# Mutants of a minibinder against adenylyl-sulfate kinase

The starting design was a 65-residue minibinder that laid two helices and their connecting loop against adenylyl-sulfate kinase. All structures and binding outcomes here were predicted by computation, not measured in the laboratory.

Target sequence: MHQKGIVIWFTGLSGSGKTTLANLLKERLSTEGYKTCHVDGDLLRTGLCSDLGFSDSDRSENIRRAAELCKVLYDCGIVVIASLISPFETDRRKARNLFPKGSFLEVYLDADLETCEQRDVKGLYKKARAGQIESFTGIDSPYELPENPDLILSTGINSKEECAAFLHDFILPRIKS

Starting binder: GMTKRQKFLQKEKEDIVKTLDILFEAQGNSTFPSSLSKEEKAKERKELLEAVKKRVRKMFDERMK

Predicted structure:
């Protein structure tokens, strides 16, 4: 029937599995008849956030804009999946505060720096270690662990399929309510 | 004219509308239920995109009051 909006906000280091899990969740929800939209941080930097760099203030402004975009999609009854590092707790809290309780689910992808760097899916850690990227989160810029995430996925230990199943089982009853 | 706050909100409204085009283009068919045909998805994409844009304009116009 009428789909109710919700925001699933992934936070975690580059290489923690945010985009992979976002795509797997979209696939499962699409098969079940839901409308979804993936708000990907890298894509936002090609448009909405193309003027922003990687200073702390620019990182915070990036999150503010992403959250506003999520809000408008949410208000249209879309299941919004956001995949952004979002390293600062205060920024994640401000994003959450745009939404009613239960409509914004903070999902922390728990993989340590060593694991993420070994994966180096986008080659970004290699570039950061070579000095080609400055203020790289996890290396020379901080990542603040979430204080009260709605779900923690151990992507450093569990397979992507296991994590996607846990995520789906957590999300589905919350979409239907 | 418009206040500094209203100019800020107007700019953000316009930027979000442009970004919606980018998002829906980038995601292609994956936004919509897999049971829909290509033709159905194209129609649904156009209708949903316009509905979201209309909602954005309404929300920001209310904030500017």
């Amino acid at each position: 029937m009428h789909q109710k909006g919700i925001v699933i906000w992934f936070t975690g280091l580059s290489g923690s599995g945010k985009t992979t899990l976002a795509n797997l969740l979209k696939e499962r929800l699409s098969t079940e008849g839901y409308k979804t939209c993936h708000v990907d941080g890298d894509l936002l930097r090609t448009g909405l956030c193309s003027d922003l760099g990687f200073s702390d203030s620019d990182r915070s402004e990036n999150i503010r804009r992403a959250a506003e975009l999520c809000k408008v999609l949410y208000d249209c009854g879309i299941v919004v999946i956001a995949s952004l590092i979002s390293p600062f707790e205060t920024d994640r809290r401000k994003a959450r505060n745009l939404f009613p309780k239960g409509s914004f689910l903070e999902v922390y992808l728990d993989a340590d720096l060593e694991t993420c760097e070994q994966r180096d899916v986008k080659g970004l850690y290699k570039k950061a270690r070579a000095g080609q990227i400055e203020s790289f989160t996890g290396i020379d810029s901080p990542y603040e662990l979430p204080e009260n995430p709605d779900l923690i996925l151990s992507t450093g230990i569990n397979s992507k399929e296991e994590c996607a199943a846990f995520l789906h089982d957590f999300i589905l009853p919350r979409i239907k309510s | 004219g418009m206040t500094k706050r209203q100019k800020f909100l107007q700019k953000e409204k316009e930027d979000i509308v442009k970004t919606l085009d980018i998002l829906f283009e980038a995601q292609g068919n994956s936004t919509f239920p897999s049971s829909l045909s290509k033709e159905e998805k194209a129609k649904e994409r156009k209708e949903l995109l316009e509905a979201v844009k209309k909602r954005v304009r309404k929300m920001f116009d209310e904030r500017m009051k």

On the binder's first helix, Thr19, Leu20, Ile22 and Leu23 met a hydrophobic target patch including Leu43, Leu48, Leu69 and Leu73. Binder Gln27 and the following loop hydrogen-bonded to the target strand spanning Thr36 to His38. The second helix covered target Val72, Cys76 and Ile78. Binder Glu12, Arg55 and Arg63 formed salt bridges with target Arg64, Asp75 and Glu68, respectively.

## T19F

T19F, in the first helix, scored far above the starting design. Threonine had touched only target Leu48, whereas phenylalanine also reached Leu43, Leu44, Gly47 and Leu69. The ring probably buried hydrophobic surface that the small, polar threonine left open. This mutant became the current lead.

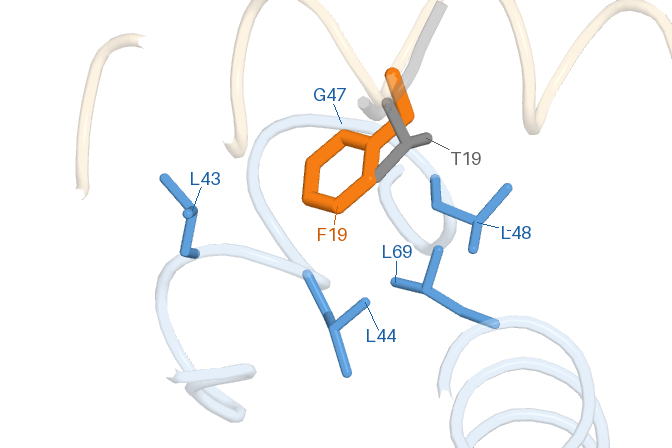
T19F, with the old side chain gray, the new one orange, and target Leu43, Leu44, Gly47, Leu48 and Leu69 blue. These views use one predicted model apiece and draw its polar contacts as dashes; the text follows the consensus of the predictions, so the two can differ.

## I22W/P33Q

I22W/P33Q was a poorer predicted binder than the current lead. Binder Ile22 had grazed target Leu43, and tryptophan found no lasting partner. In the loop, Gln33 kept proline's contact with target Gly33 but lost Tyr34, and neighbouring backbone hydrogen bonds to target Ser30 were lost. Proline's rigidity may have supported the loop, though neither mutation was tested alone.

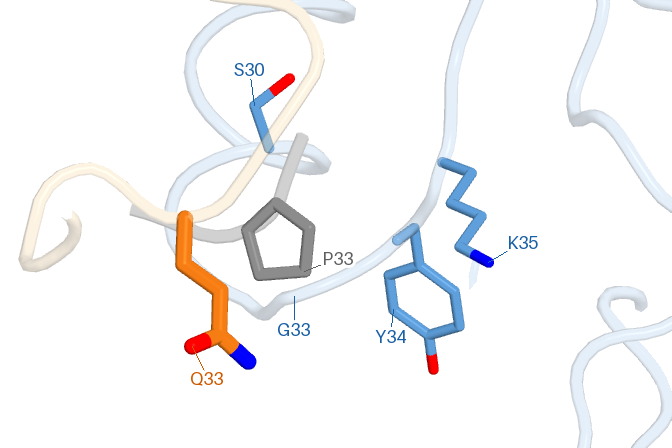
P33Q beside target Ser30, Gly33, Tyr34 and Lys35.

## Q27Y/S30D

Q27Y/S30D was predicted to be damaging. Binder Gln27 had hydrogen-bonded to target Lys26 and the His38 backbone; tyrosine rested against His38 and Leu43 without either bond. In the loop, Asp30 lacked serine's backbone hydrogen bond to target Thr36. Any of these polar losses could have contributed.

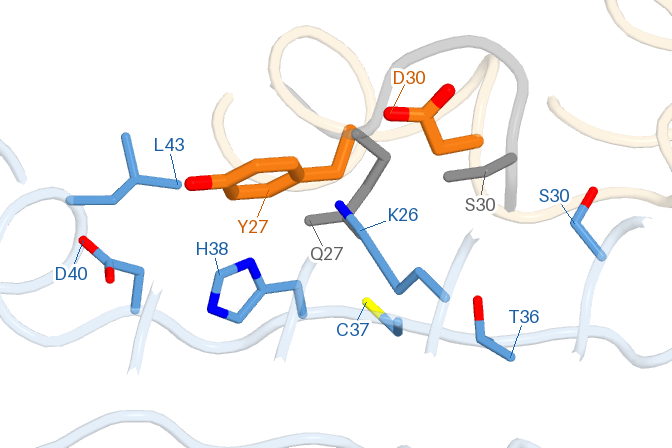
Q27Y/S30D with nearby target residues, including Lys26, Thr36, His38 and Leu43.

## I16W/E44D

I16W/E44D scored level with the current lead and was not kept. In the first helix, Trp16 added target Glu68 and Leu69 to isoleucine's contact with Leu48. In the second, the shorter Asp44 lost a salt bridge to target Lys35, and binder Glu12 also lost its bridge. The gains and losses may have cancelled.

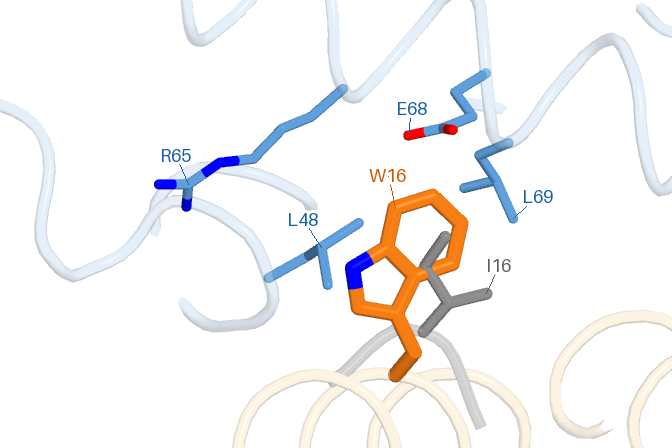
I16W among target Leu48, Arg65, Glu68 and Leu69.

## P33T/A51Y

P33T/A51Y was predicted to be tolerated, leaving the current lead in place. Binder Thr33 gave up target Gly33 and Tyr34, while Tyr51 on the second helix settled against target Cys76, which alanine had only brushed. Proline thus appeared replaceable, at least alongside this tyrosine.

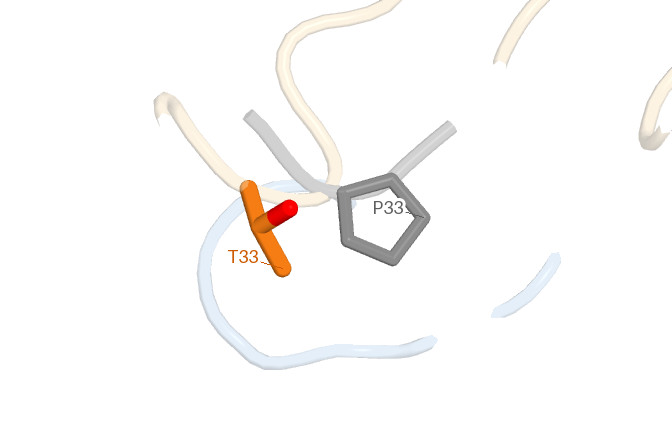
P33T, with the old binder overlaid on the new pose and no target residue near enough to draw.

## F8I/T31I

F8I/T31I was predicted to be advantageous and became the current lead, carrying T19F with it. In the first helix, Ile8 lost phenylalanine's marginal contact with target Arg64. In the loop, Ile31 retained the backbone pairing with target Thr36 but lost threonine's hydrogen bond to target Lys26. These contacts did not explain the gain, and neither mutation could be credited alone.

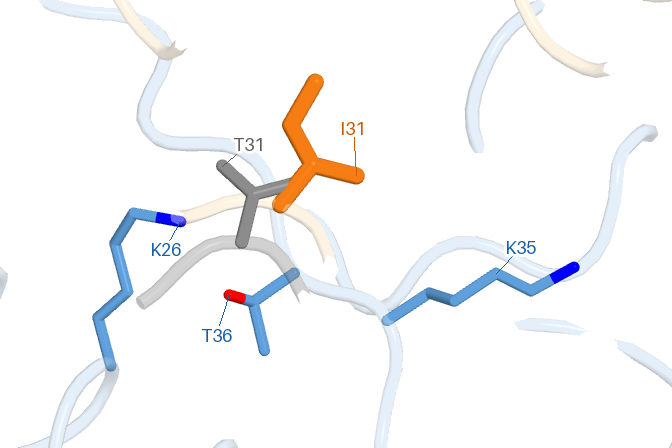
T31I beside target Lys26, Lys35 and Thr36.

## F19N/S30L

F19N/S30L scored far below the current lead. Of the hydrophobic patch, binder Asn19 reached only target Leu48. Binder Leu30 lost serine's hydrogen bonds to target Lys26, and binder Gln27 came off the target strand. Losing the ring was a likely cause, given T19F, although the loop mutation may have added to the damage.

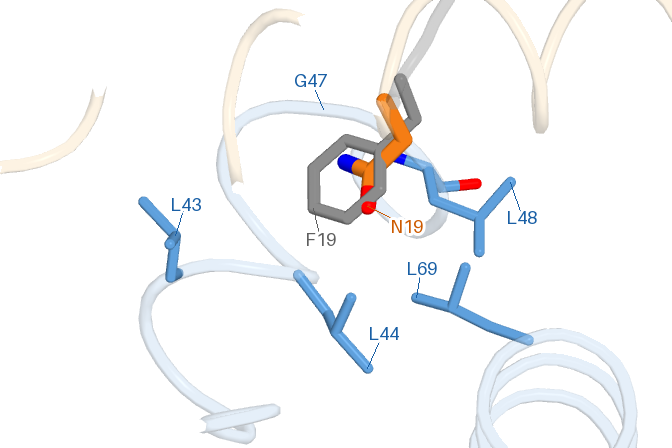
F19N facing target Leu43, Leu44, Gly47, Leu48 and Leu69.

## Q27N/F32W

The Q27N/F32W mutant was a poorer predicted binder. Binder Asn27 preserved glutamine's hydrogen bonds to target Lys26 and His38. In the loop, Trp32 lay against target Lys35 and bonded through its backbone to target Ser30, just as phenylalanine had. The contacts offered no clear reason for the decline.

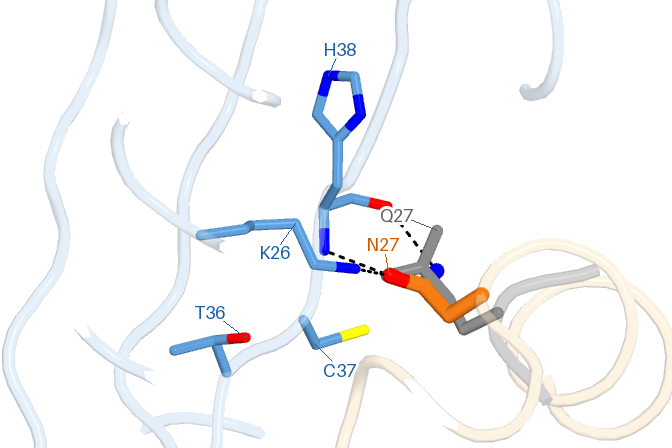
Q27N with target Lys26, Thr36, Cys37 and His38.

## I31T/F32P

I31T/F32P was predicted to be severely damaging. The binder loop lost backbone hydrogen bonds to target Lys26, Ser30 and Thr36, along with its packing against Gly33, Tyr34 and Lys35. Threonine at binder position 31 had paired with the strand in earlier designs, making proline the likelier cause. Proline restricts backbone geometry and has no amide hydrogen to donate.

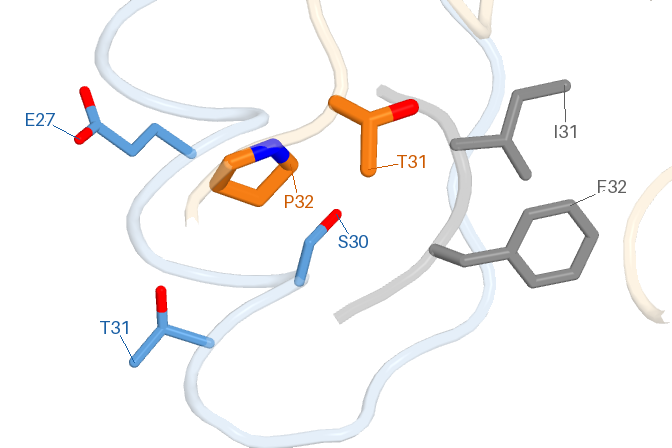
I31T/F32P near target Glu27, Ser30 and Thr31, with the old binder overlaid on the new pose.

## E12D

E12D, in the first helix, was predicted to be tolerated but was not carried forward. Aspartate maintained glutamate's salt bridge with target Arg64, although it sat near the like-charged target Glu68. Either acidic side chain seemed to serve here.

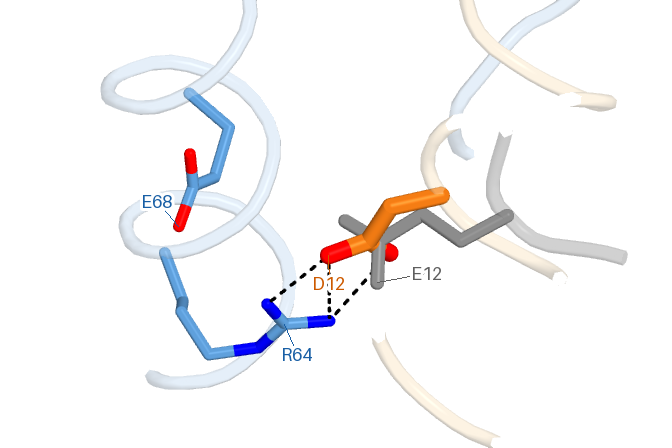
E12D beside target Arg64 and Glu68.

## F24D

F24D scored about the same as the current lead, which was retained. Phenylalanine at this first-helix position had only skimmed target Leu73, and aspartate made no persistent contact. That so drastic a chemical change mattered so little suggested a peripheral position.

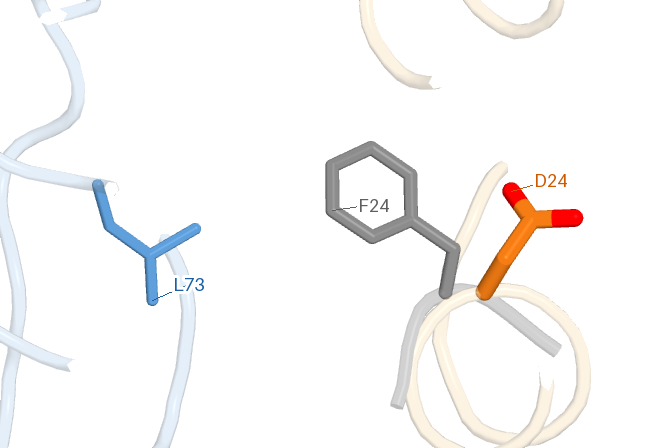
F24D near target Leu73.

## S34G/L48M

S34G/L48M scored below the current lead. Binder Gly34 lost serine's backbone hydrogen bonds to target Ser30. On the second helix, Met48 kept leucine's contact with target Ile78 and added Lys35. Glycine's flexibility may have loosened the loop, but its effect was not separated from methionine's.

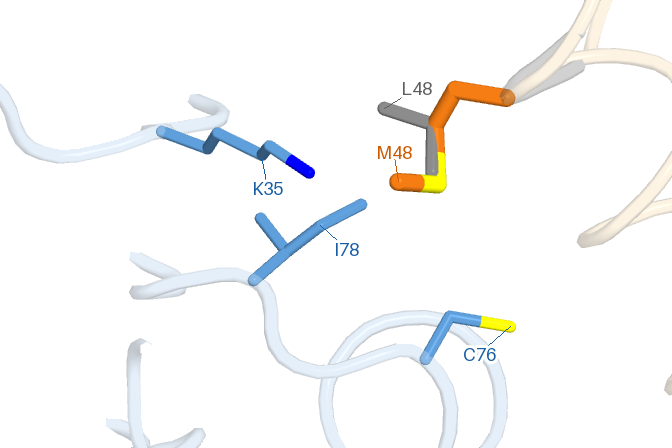
L48M with target Lys35, Cys76 and Ile78.

## M59I/M64I

M59I/M64I, late in the second helix, was predicted to be neutral and was not adopted. Binder Met59 had rested on target Val72, whereas isoleucine made only glancing contact with Val72 and Asp75. Neither residue at binder position 64 engaged the target consistently.

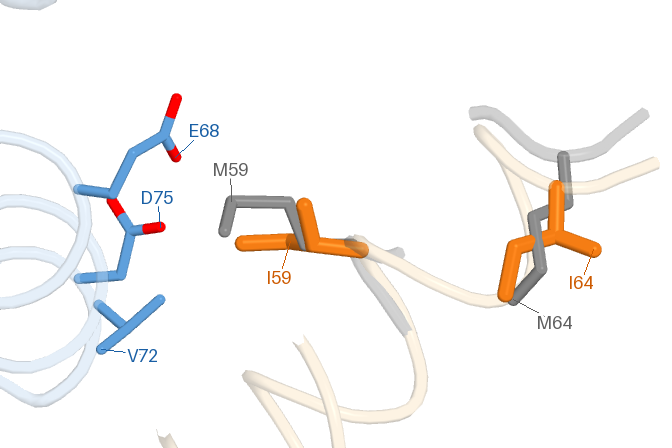
M59I/M64I with target Glu68, Val72 and Asp75.

## M59V

M59V scored on a par with the current lead and did not replace it. The shorter valine lost methionine's contact with target Val72. Together with the preceding mutant, this implied that the contact contributed little.

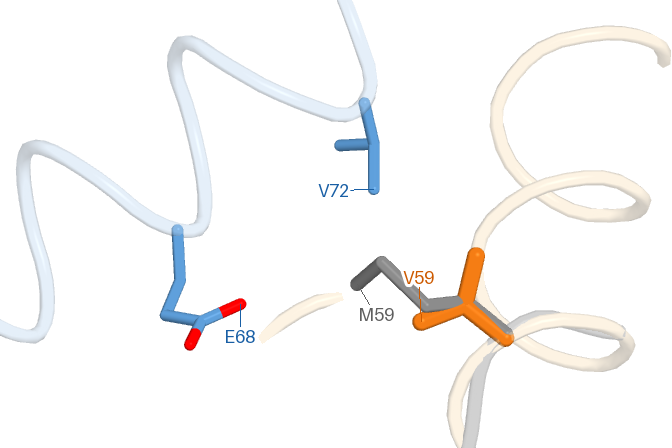
M59V near target Glu68 and Val72.

## I31Y/R55V

I31Y/R55V was a much poorer predicted binder. Binder Tyr31 lost the backbone pairing with target Thr36, and its loop neighbours lost hydrogen bonds too. On the second helix, Val55 still touched target Cys76 but lacked arginine's salt bridge to Asp75 and contact with Val72. Disruption at either site could have explained the drop.

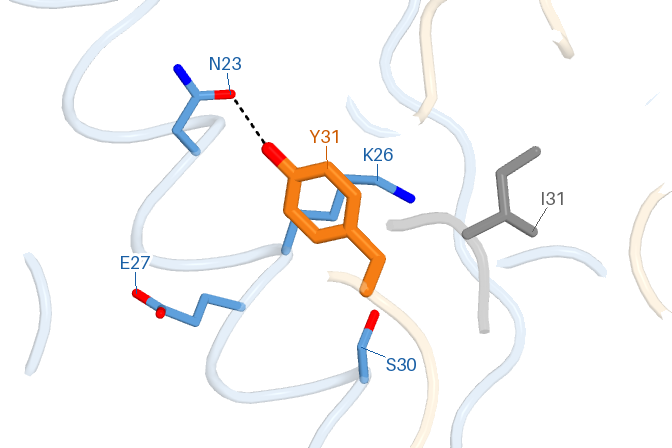
I31Y near target Asn23, Lys26, Glu27 and Ser30, with the old binder overlaid on the new pose.

## F8I/T19F/T31I

The best design overall carried F8I/T19F/T31I. It scored far above the starting design, and its interface was predicted with confidence.

Final binder: GMTKRQKILQKEKEDIVKFLDILFEAQGNSIFPSSLSKEEKAKERKELLEAVKKRVRKMFDERMK

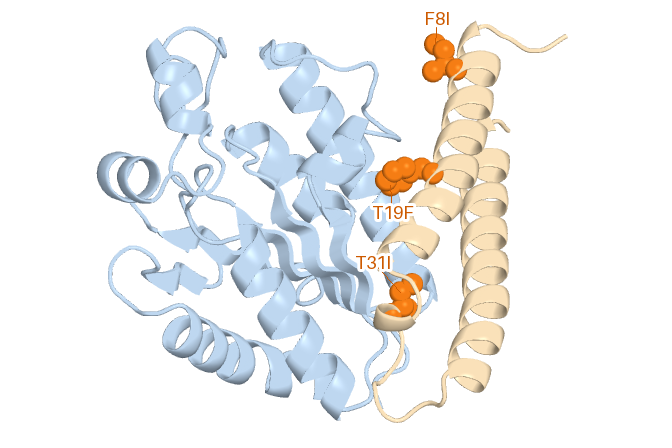
The final complex, with the target pale blue, the binder pale orange and the side chains of F8I/T19F/T31I as orange spheres.

## What the target wanted from a binder

The predictions most clearly favoured a large hydrophobic residue at binder position 19, where phenylalanine covered the target's leucine-rich patch. They also favoured a loop whose backbone bonded to target Ser30 and Thr36. The preferred binder had Gln27 for hydrogen bonding, Ile31, Phe32 and Ser34 in that loop, Ile8 in the first helix, and Arg55 opposite target Asp75, although the evidence for these came from paired mutations.

Binder position 12 accepted either acid, and positions 24 and 59 tolerated the substitutions tried. The predictions argued against a small polar residue at 19 and, less directly, against replacing Gln27 or Arg55, or introducing tyrosine at 31, proline at 32 or glycine at 34.